Engineer: The target is a DUF5050 domain-containing protein from Clostridium, possibly just one domain of it. Its site spans several strands and their neighbouring loops, and the binder is a nanobody.

Target sequence: MKVDGTQKQKLSNFSVNSFVPYSGQILAFNSSDNNNLYSIDLKDLSTKRLEVMNGEDMKIFNGTIYFINVTNNRHLSKMTVDLATPKVSFNDFSDYEVNE

Starting nanobody: DVQLQESGGGSVQAGGSLTLSCTASGLTSDNYLMGWYRQAPGKERELIATIGVRGTSLYKDSVQGRFIITRDNTGDNTKSTVTLQMNRLKPEDTAVYYCNTQSYDGESETWGQGTRVTVSS

Computed backbone of the complex, before any changes:
Amino acid sequence: MKVDGTQKQKLSNFSVNSFVPYSGQILAFNSSDNNNLYSIDLKDLSTKRLEVMNGEDMKIFNGTIYFINVTNNRHLSKMTVDLATPKVSFNDFSDYEVNE
Amino acid sequence: DVQLQESGGGSVQAGGSLTLSCTASGLTSDNYLMGWYRQAPGKERELIATIGVRGTSLYKDSVQGRFIITRDNTGDNTKSTVTLQMNRLKPEDTAVYYCNTQSYDGESETWGQGTRVTVSS
């Protein structure tokens, strides 16, 4: 509606628990779809489910994407995302603690 | 090189409003994502809002409906100003707020120095 000028540009049916900027898009864990991994293109509002998983607390440090892998006992994990293929790969970290 | 100038912030009582501003200069194209992070005492820094070059925005659930991010670019795309209007502020919004720019290819990232916001009950 015109009264809320930002609402047309919001993903109002798309709830996220965490998200990071990545390679010209946004990567997000979609709380409305079982915390599956999605990409969001803020230029055209398109969204795409990239991977069936259950993730939380996504962060990016030095180009590496970290998250809590709920499926794997909530261990800290890292992932690699290639948006062109697309392809997602992820592995657990042993012992890294996220408490910032 | 991208340079950020932040302004705004300060102290306000709960229910009040504040506006933060961030001007990025030295941009080489329209290919920059801009956003706001915040870090409350004893907590991790979190992304709270991001906005693309065409003004499309995404918000973390905790601020959706209360915060409004907008973006104004110069015609030659060498500068962008991003504004975060923070309404209906709550004590849990107390934090240092950081402006961030990131090139869409991921090769360039710049952080602001941080702007303190204090919300008293």
């Amino acid at each position: 509606m015109k009264v809320d000028g930002t609402q047309k540009q919001k993903l109002s049916n798309f709830s996220v628990n965490s998200f990071v900027p990545y390679s010209g898009q946004i990567l997000a864990f979609n709380s409305s779809d079982n915390n599956n991994l999605y990409s969001i293109d803020l230029k055209d509002l398109s969204t795409k489910r990239l991977e069936v998983m259950n993730g939380e607390d996504m962060k990016i440090f030095n180009g590496t994407i970290y998250f809590i892998n709920v499926t794997n006992n909530r261990h800290l994990s890292k992932m690699t995302v290639d948006l062109a293929t697309p392809k997602v790969s992820f592995n657990d970290f042993s012992d890294y603690e996220v408490n910032e | 090189d991208v340079q950020l100038q932040e302004s705004g912030g300060g102290s306000v009582q709960a229910g009040g409003s504040l506006t933060l501003s961030c001007t990025a200069s030295g941009l080489t194209s329209d290919n920059y994502l801009m956003g706001w992070y915040r870090q409350a005492p004893g907590k991790e820094r979190e992304l709270i809002a991001t906005i693309g070059v065409r003004g499309t925005s995404l918000y973390k659930d905790s601020v959706q409906g209360r915060f409004i991010i907008t973006r104004d670019n110069t015609g030659d795309n060498t500068k962008s100003t991003v504004t975060l209007q923070m309404n209906r502020l709550k004590p849990e919004d107390t934090a240092v707020y950081y402006c961030n720019t990131q090139s869409y290819d991921g090769e360039s990232e710049t952080w602001g120095q941080g702007t303190r916001v204090t919300v008293s009950s």

Analyst: All structures and binding changes here come from computational prediction, with no laboratory measurement. Numbering runs sequentially along each chain, not by an antibody scheme.

Engineer: In the binder's CDR2, Leu58 rests against target Phe19, Ile26 and Ile40. What does p.Leu58Ala do?

Analyst: The modelled interface deteriorates sharply, and no reliable pose emerges. Alanine is probably too short to cover that hydrophobic patch.

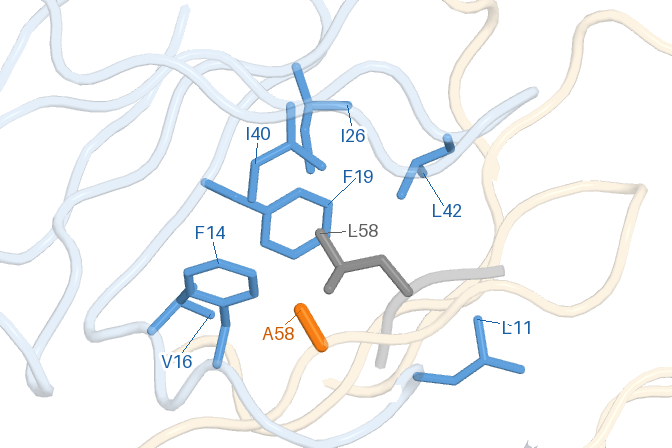
Substitution p.Leu58Ala, with the old side chain gray, the new one orange, and target residues including Phe19, Ile26 and Ile40 blue. Each close-up shows one of several predicted models, with close polar atoms joined by dashes; the discussion ignores those that don't recur across predictions.

Engineer: Binder Tyr59, in CDR2, grazes target Val16 and Phe19. Tyr104, in CDR3, contacts target Gly24 and Lys43, with a backbone-to-backbone hydrogen bond to Gly24. What about p.Tyr59Trp with p.Tyr104Trp?

Analyst: This candidate is predicted to bind worse than the start. Its placement is uncertain; extra bulk may interfere, but neither substitution can be singled out.

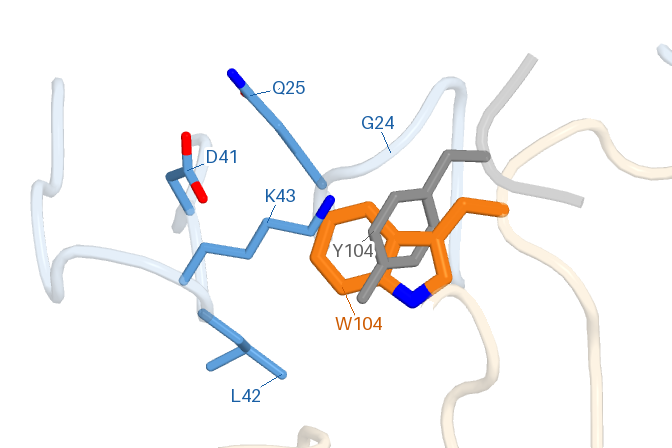
Substitution p.Tyr104Trp near target Gly24, Leu42 and Lys43.

Engineer: And p.Tyr59Thr alone, at that light contact with target Val16 and Phe19?

Analyst: The predicted effect is neutral. Threonine grazes the same pair, while binder Lys60 trades its hydrogen bond to target Asn17 for packing. The ring seems dispensable.

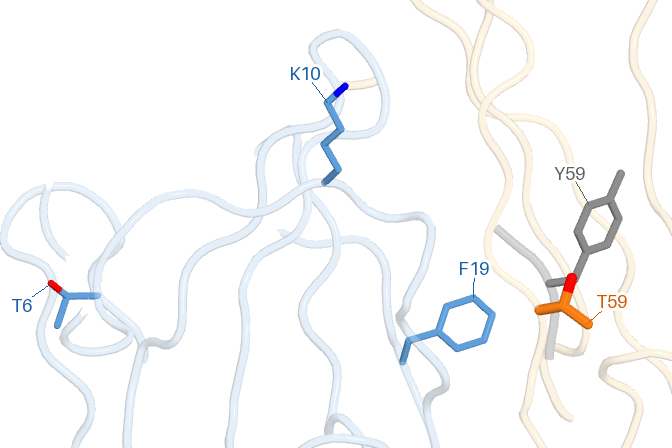
Substitution p.Tyr59Thr with target Thr6, Lys10 and Phe19.

Engineer: How does p.Leu58Ser fare, where leucine meets the target's hydrophobic patch?

Analyst: It underperforms badly in silico, with no dependable pose. A small polar side chain likely compensates poorly for the lost nonpolar packing.

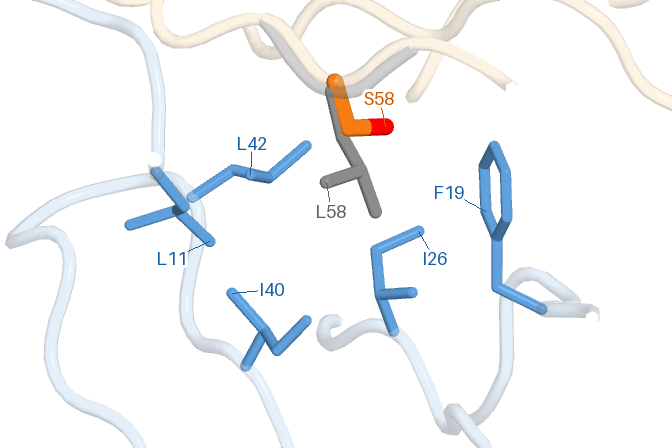
Substitution p.Leu58Ser laid onto the earlier design's pose, near target Phe19, Ile26 and Ile40.

Engineer: What if p.Leu58Phe presents a ring to that same patch?

Analyst: The predicted effect is strongly negative, and the new contacts cannot be trusted. Hydrophobicity alone appears insufficient, since a rigid ring may not fit where leucine does.

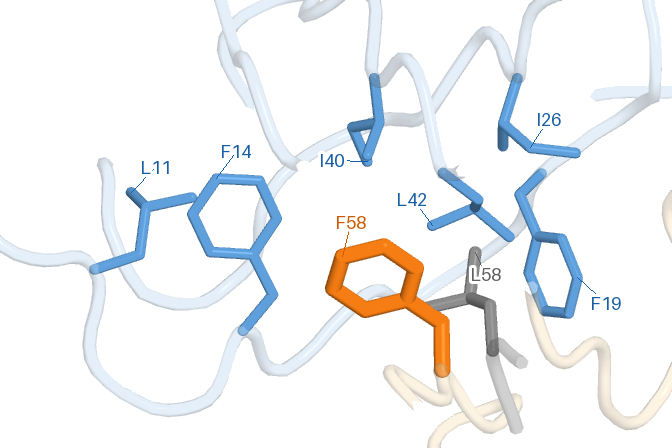
Substitution p.Leu58Phe among target Phe19, Ile26 and Ile40.

Engineer: Take p.Tyr59Gln with p.Tyr104Val, replacing the tyrosines by target Phe19 and Gly24, respectively. What happens?

Analyst: The modelled interface deteriorates, leaving no trustworthy pose. Valine may cover less of the target's loops than tyrosine, though the paired change obscures the cause.

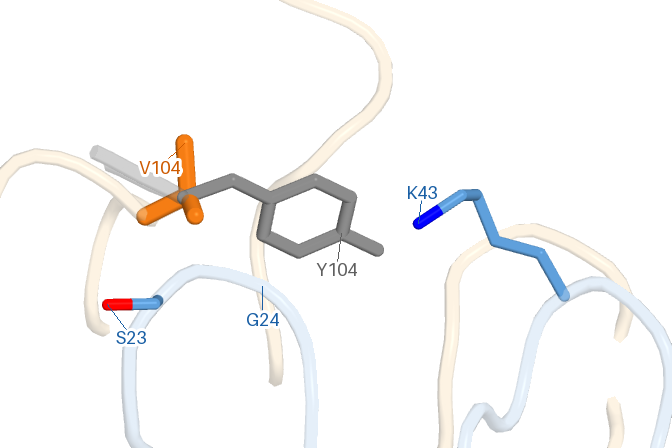
Substitution p.Tyr104Val beside target Ser23, Gly24 and Lys43.

Engineer: In CDR2, Thr56 lies against target Leu42 and Leu45, near the patch under binder Leu58. What of p.Thr56Ile with p.Leu58Met?

Analyst: Predicted binding is about the same, so the start remains the current lead. Both keep their predecessors' contacts, with Ile56 adding target Lys43 and Met58 adding target Leu11 and Val16. Hydrogen bonds also appear elsewhere, without net benefit. Flexible methionine may adapt to the space leucine fills.

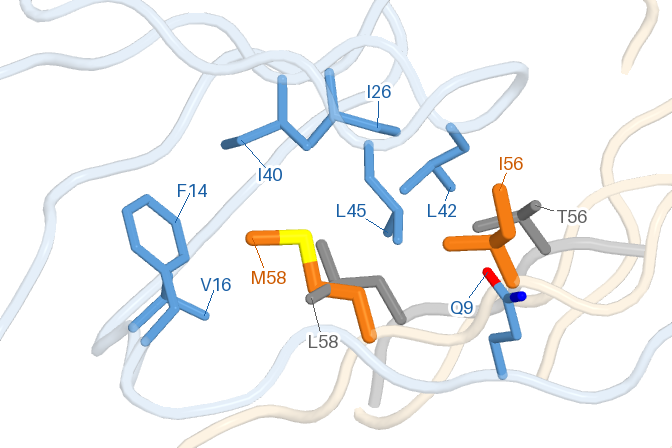
Substitutions p.Thr56Ile and p.Leu58Met with target Val16, Ile26, Ile40, Leu42 and Leu45.

Engineer: Does p.Tyr59Asn matter, given tyrosine's marginal contact with target Val16 and Phe19?

Analyst: The modelled interface holds level. Asparagine skims the same residues, and binder Leu58 picks up target Phe14. Position 59 looks peripheral.

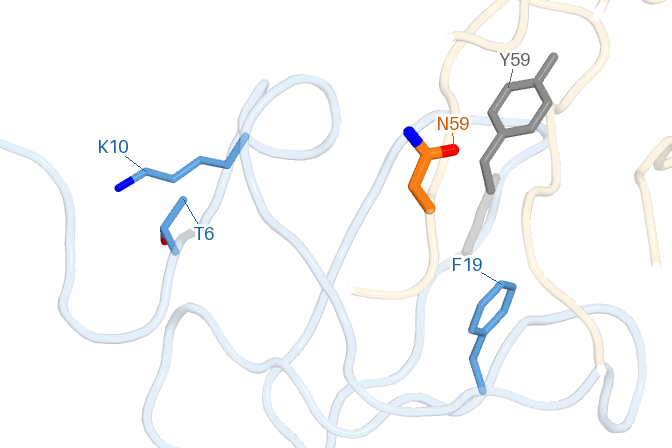
Substitution p.Tyr59Asn with target Thr6, Lys10 and Phe19.

Engineer: What about p.Thr56Trp, enlarging the residue on target Leu42 and Leu45?

Analyst: It is predicted to bind far better and becomes the current lead. Tryptophan keeps both leucines and reaches target Ile26, so its broad ring plausibly buries hydrophobic surface that threonine and isoleucine leave open. Binder Leu47 also gains target Pro21, and binder Tyr104 gains target Leu42.

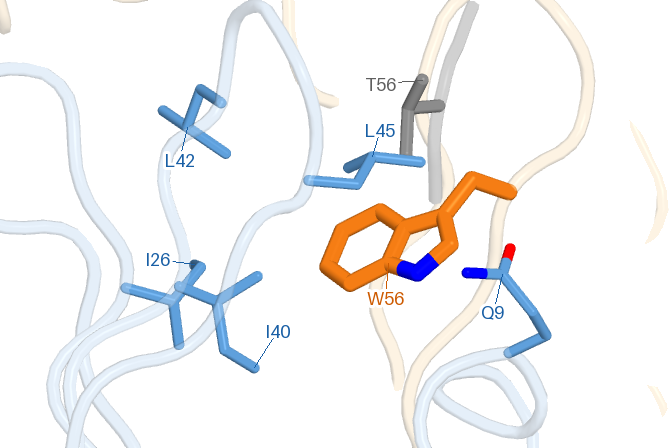
Substitution p.Thr56Trp among target Ile26, Leu42 and Leu45.

Engineer: In that design, CDR3's Asp105 makes no persistent target contact. What follows from p.Asp105Trp?

Analyst: It roughly ties in silico and is not kept. Tryptophan meets target Ser23 and Gly24, and binder Asn31 hydrogen-bonds to target Lys43. These contacts don't explain the lack of gain.

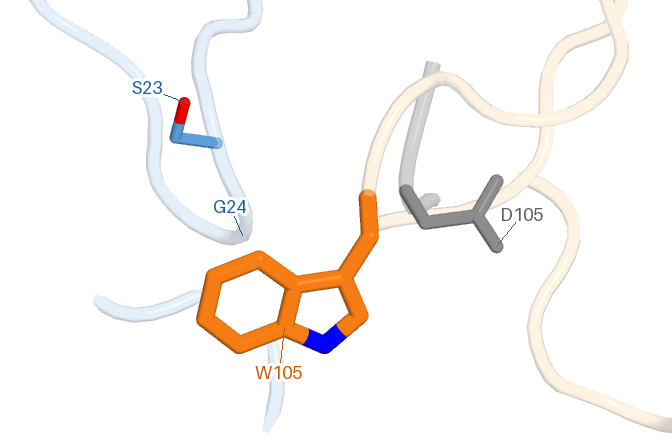
Substitution p.Asp105Trp beside target Ser23 and Gly24.

Engineer: Binder Trp56 covers target Ile26, Leu42 and Leu45. How does p.Trp56Tyr compare?

Analyst: It underperforms the current lead in silico. Tyrosine retains the leucines and adds target Gln9, Lys43 and Asp44, but loses Ile26, while binder Tyr104 loses target Leu42. Polar neighbours seem a poor exchange for hydrophobic ones.

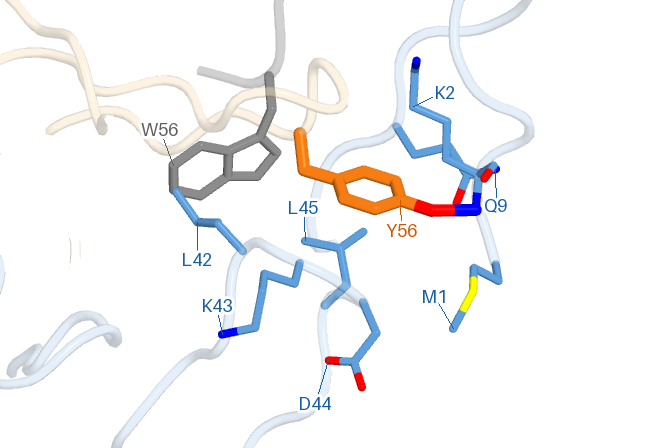
Substitution p.Trp56Tyr with target Gln9, Leu42, Lys43, Asp44 and Leu45.

Engineer: With Trp56 present, binder Leu58 sits on target Val16 and Phe19. What does p.Leu58Phe do here?

Analyst: The modelled interface deteriorates severely, with no credible placement. The ring apparently fits poorly in either background.

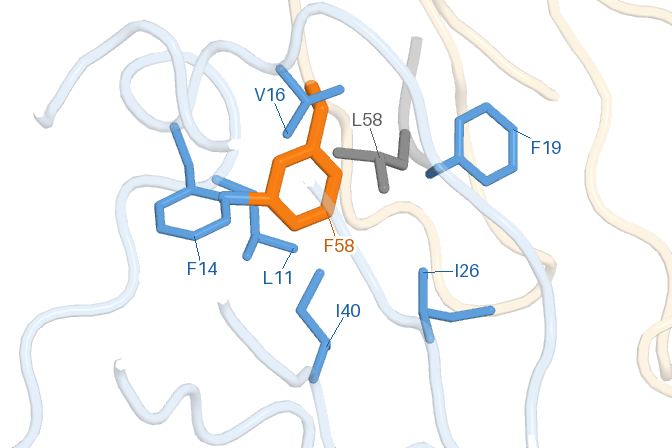
Substitution p.Leu58Phe near target Val16, Phe19 and Ile26.

Engineer: And p.Tyr59His, where tyrosine still brushes target Val16 and Phe19?

Analyst: Predicted binding is essentially unchanged, and tyrosine stays. Histidine makes the same faint contacts, so probably little is gained or lost.

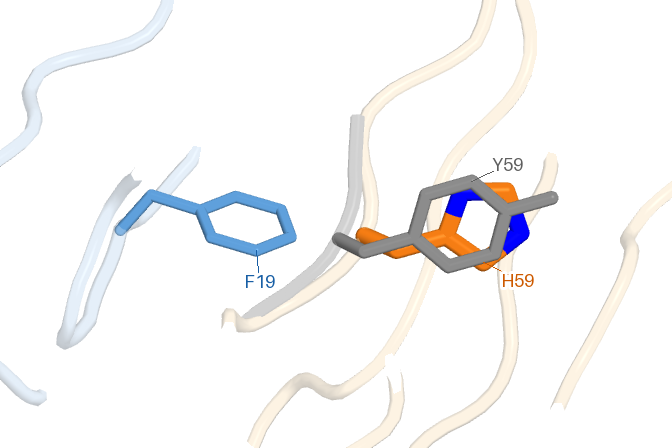
Substitution p.Tyr59His beside target Phe19.

Engineer: Binder Tyr104 now leans on target Leu42 and keeps its backbone bond to Gly24. What about p.Tyr104Lys, with p.Tyr59Phe at the peripheral position?

Analyst: This candidate is predicted to bind much worse. Phe59 keeps the faint contacts, while Lys104 touches target Leu42 but loses the hydrogen bond. That suggests position 104 is responsible, without isolating it.

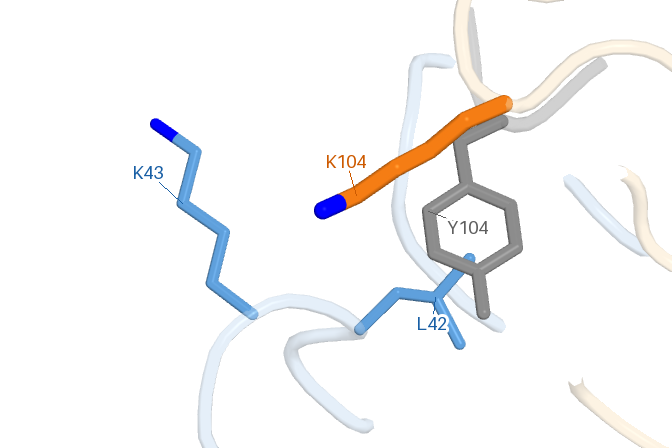
Substitution p.Tyr104Lys near target Leu42 and Lys43.

Engineer: CDR2's Thr50 contacts target Phe19, whereas CDR3's Ser108 has no stable target partner. How do p.Thr50Val and p.Ser108Tyr fare together?

Analyst: The modelled interface improves, and both enter the current lead. Val50 still meets target Phe19, and Tyr108 finds no lasting contact. Swapping a hydroxyl for a methyl may suit the target's aromatic ring, but neither substitution can take the credit alone.

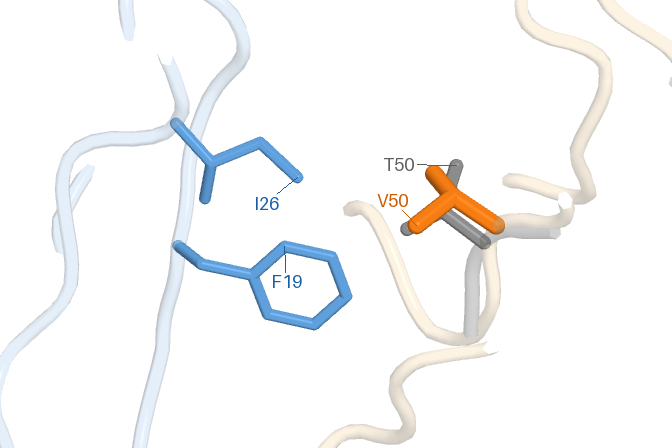
Substitution p.Thr50Val with target Phe19 and Ile26.

Engineer: What does p.Tyr104Ile do by itself, where tyrosine engages target Gly24 and Leu42?

Analyst: Its predicted effect is strongly negative. Both the backbone bond and the Leu42 packing survive, so the contacts don't account for the drop.

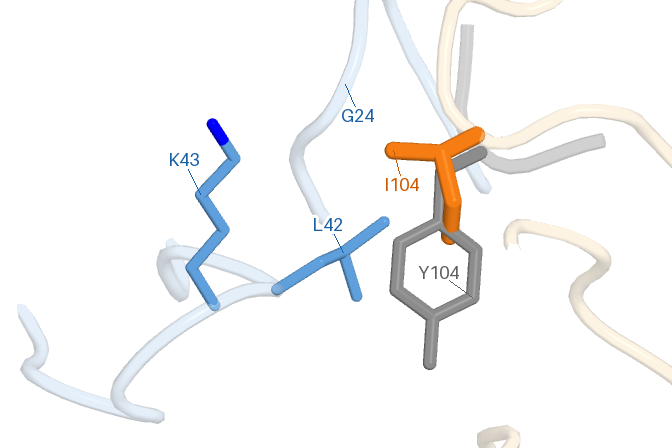
Substitution p.Tyr104Ile near target Gly24, Leu42 and Lys43.

Engineer: And p.Tyr59Phe with p.Tyr104Arg, changing the tyrosines by target Phe19 and Leu42?

Analyst: The pair underperforms heavily in silico. Phe59 remains marginal. Arg104 keeps the backbone bond but leaves target Leu42 for Lys43, where repulsion between positive charges may contribute.

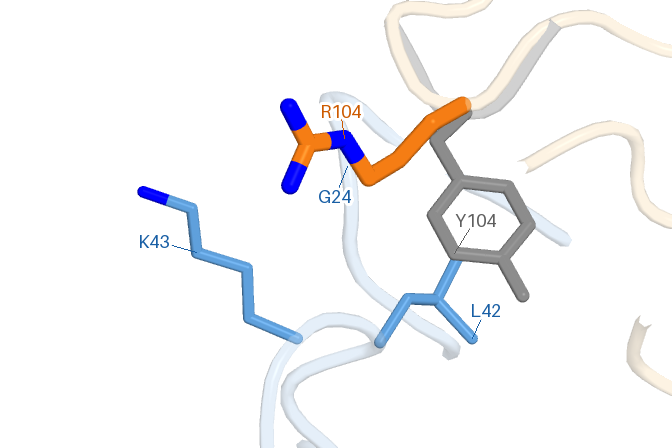
Substitution p.Tyr104Arg with target Gly24, Leu42 and Lys43.

Engineer: Alone, p.Tyr104Trp keeps an aromatic residue by target Gly24 and Leu42. How does that go?

Analyst: It is predicted to bind far worse. Tryptophan contacts target Leu42 and Lys43 but lacks the backbone bond. Taken together, the variants suggest that tyrosine's particular shape, and perhaps its hydroxyl, suits this spot.

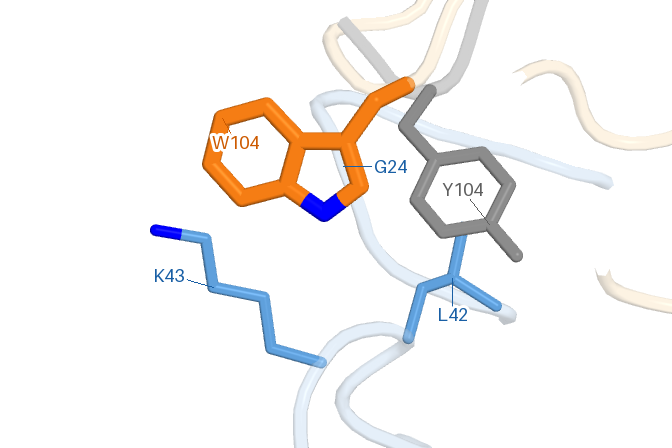
Substitution p.Tyr104Trp beside target Gly24, Leu42 and Lys43.

Engineer: CDR2's Gly52 has no consistent contact with the target. What about p.Gly52Thr?

Analyst: It outperforms the current lead in silico and is kept. Threonine only brushes target Leu42, but binder Trp56 now reaches target Ile40. Replacing flexible glycine may steady the loop and help seat the tryptophan.

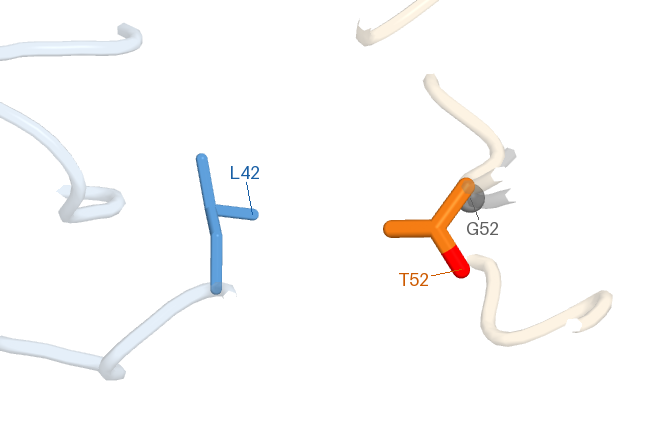
Substitution p.Gly52Thr beside target Leu42.

Engineer: Which design comes out best overall?

Analyst: The one carrying p.Thr50Val, p.Gly52Thr, p.Thr56Trp and p.Ser108Tyr. It is predicted to bind far better than the start, with a confidently modelled interface.

Final sequence: DVQLQESGGGSVQAGGSLTLSCTASGLTSDNYLMGWYRQAPGKERELIAVITVRGWSLYKDSVQGRFIITRDNTGDNTKSTVTLQMNRLKPEDTAVYYCNTQSYDGEYETWGQGTRVTVSS

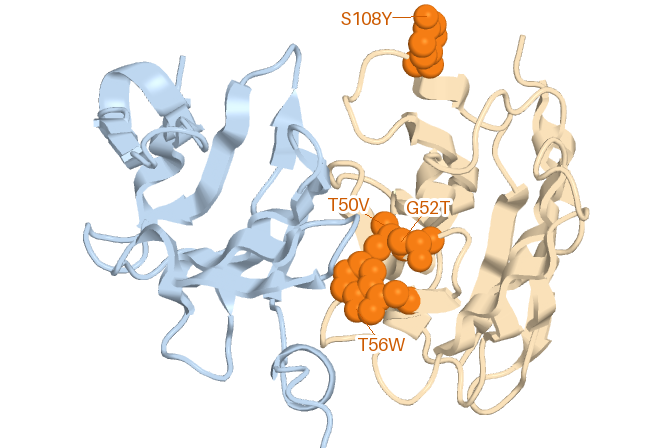
The final complex, with the target pale blue, the binder pale orange, and side chains that differ from the start as orange spheres.

Engineer: So what does this target want from a binder?

Analyst: The predictions favor closely fitted hydrophobic side chains in CDR2: tryptophan at 56 over target Ile26, Ile40 and Leu45, and leucine at 58 against target Val16 and Phe19, with methionine tolerated in one pairing. They also favor threonine at 52, and valine at 50 together with tyrosine at 108. In CDR3, they favor Tyr104, bonded to target Gly24's backbone and resting on Leu42 and Lys43. Around this core, binder framework residues Lys60, Asp61 and Gln64 hydrogen-bond to the target, though no candidate probes them.

Binder position 59 accepts several side chains without predicted gain. The changes to avoid are small residues or phenylalanine at 58, tyrosine in place of Trp56, and replacing Tyr104, since every candidate that does so is predicted to bind worse.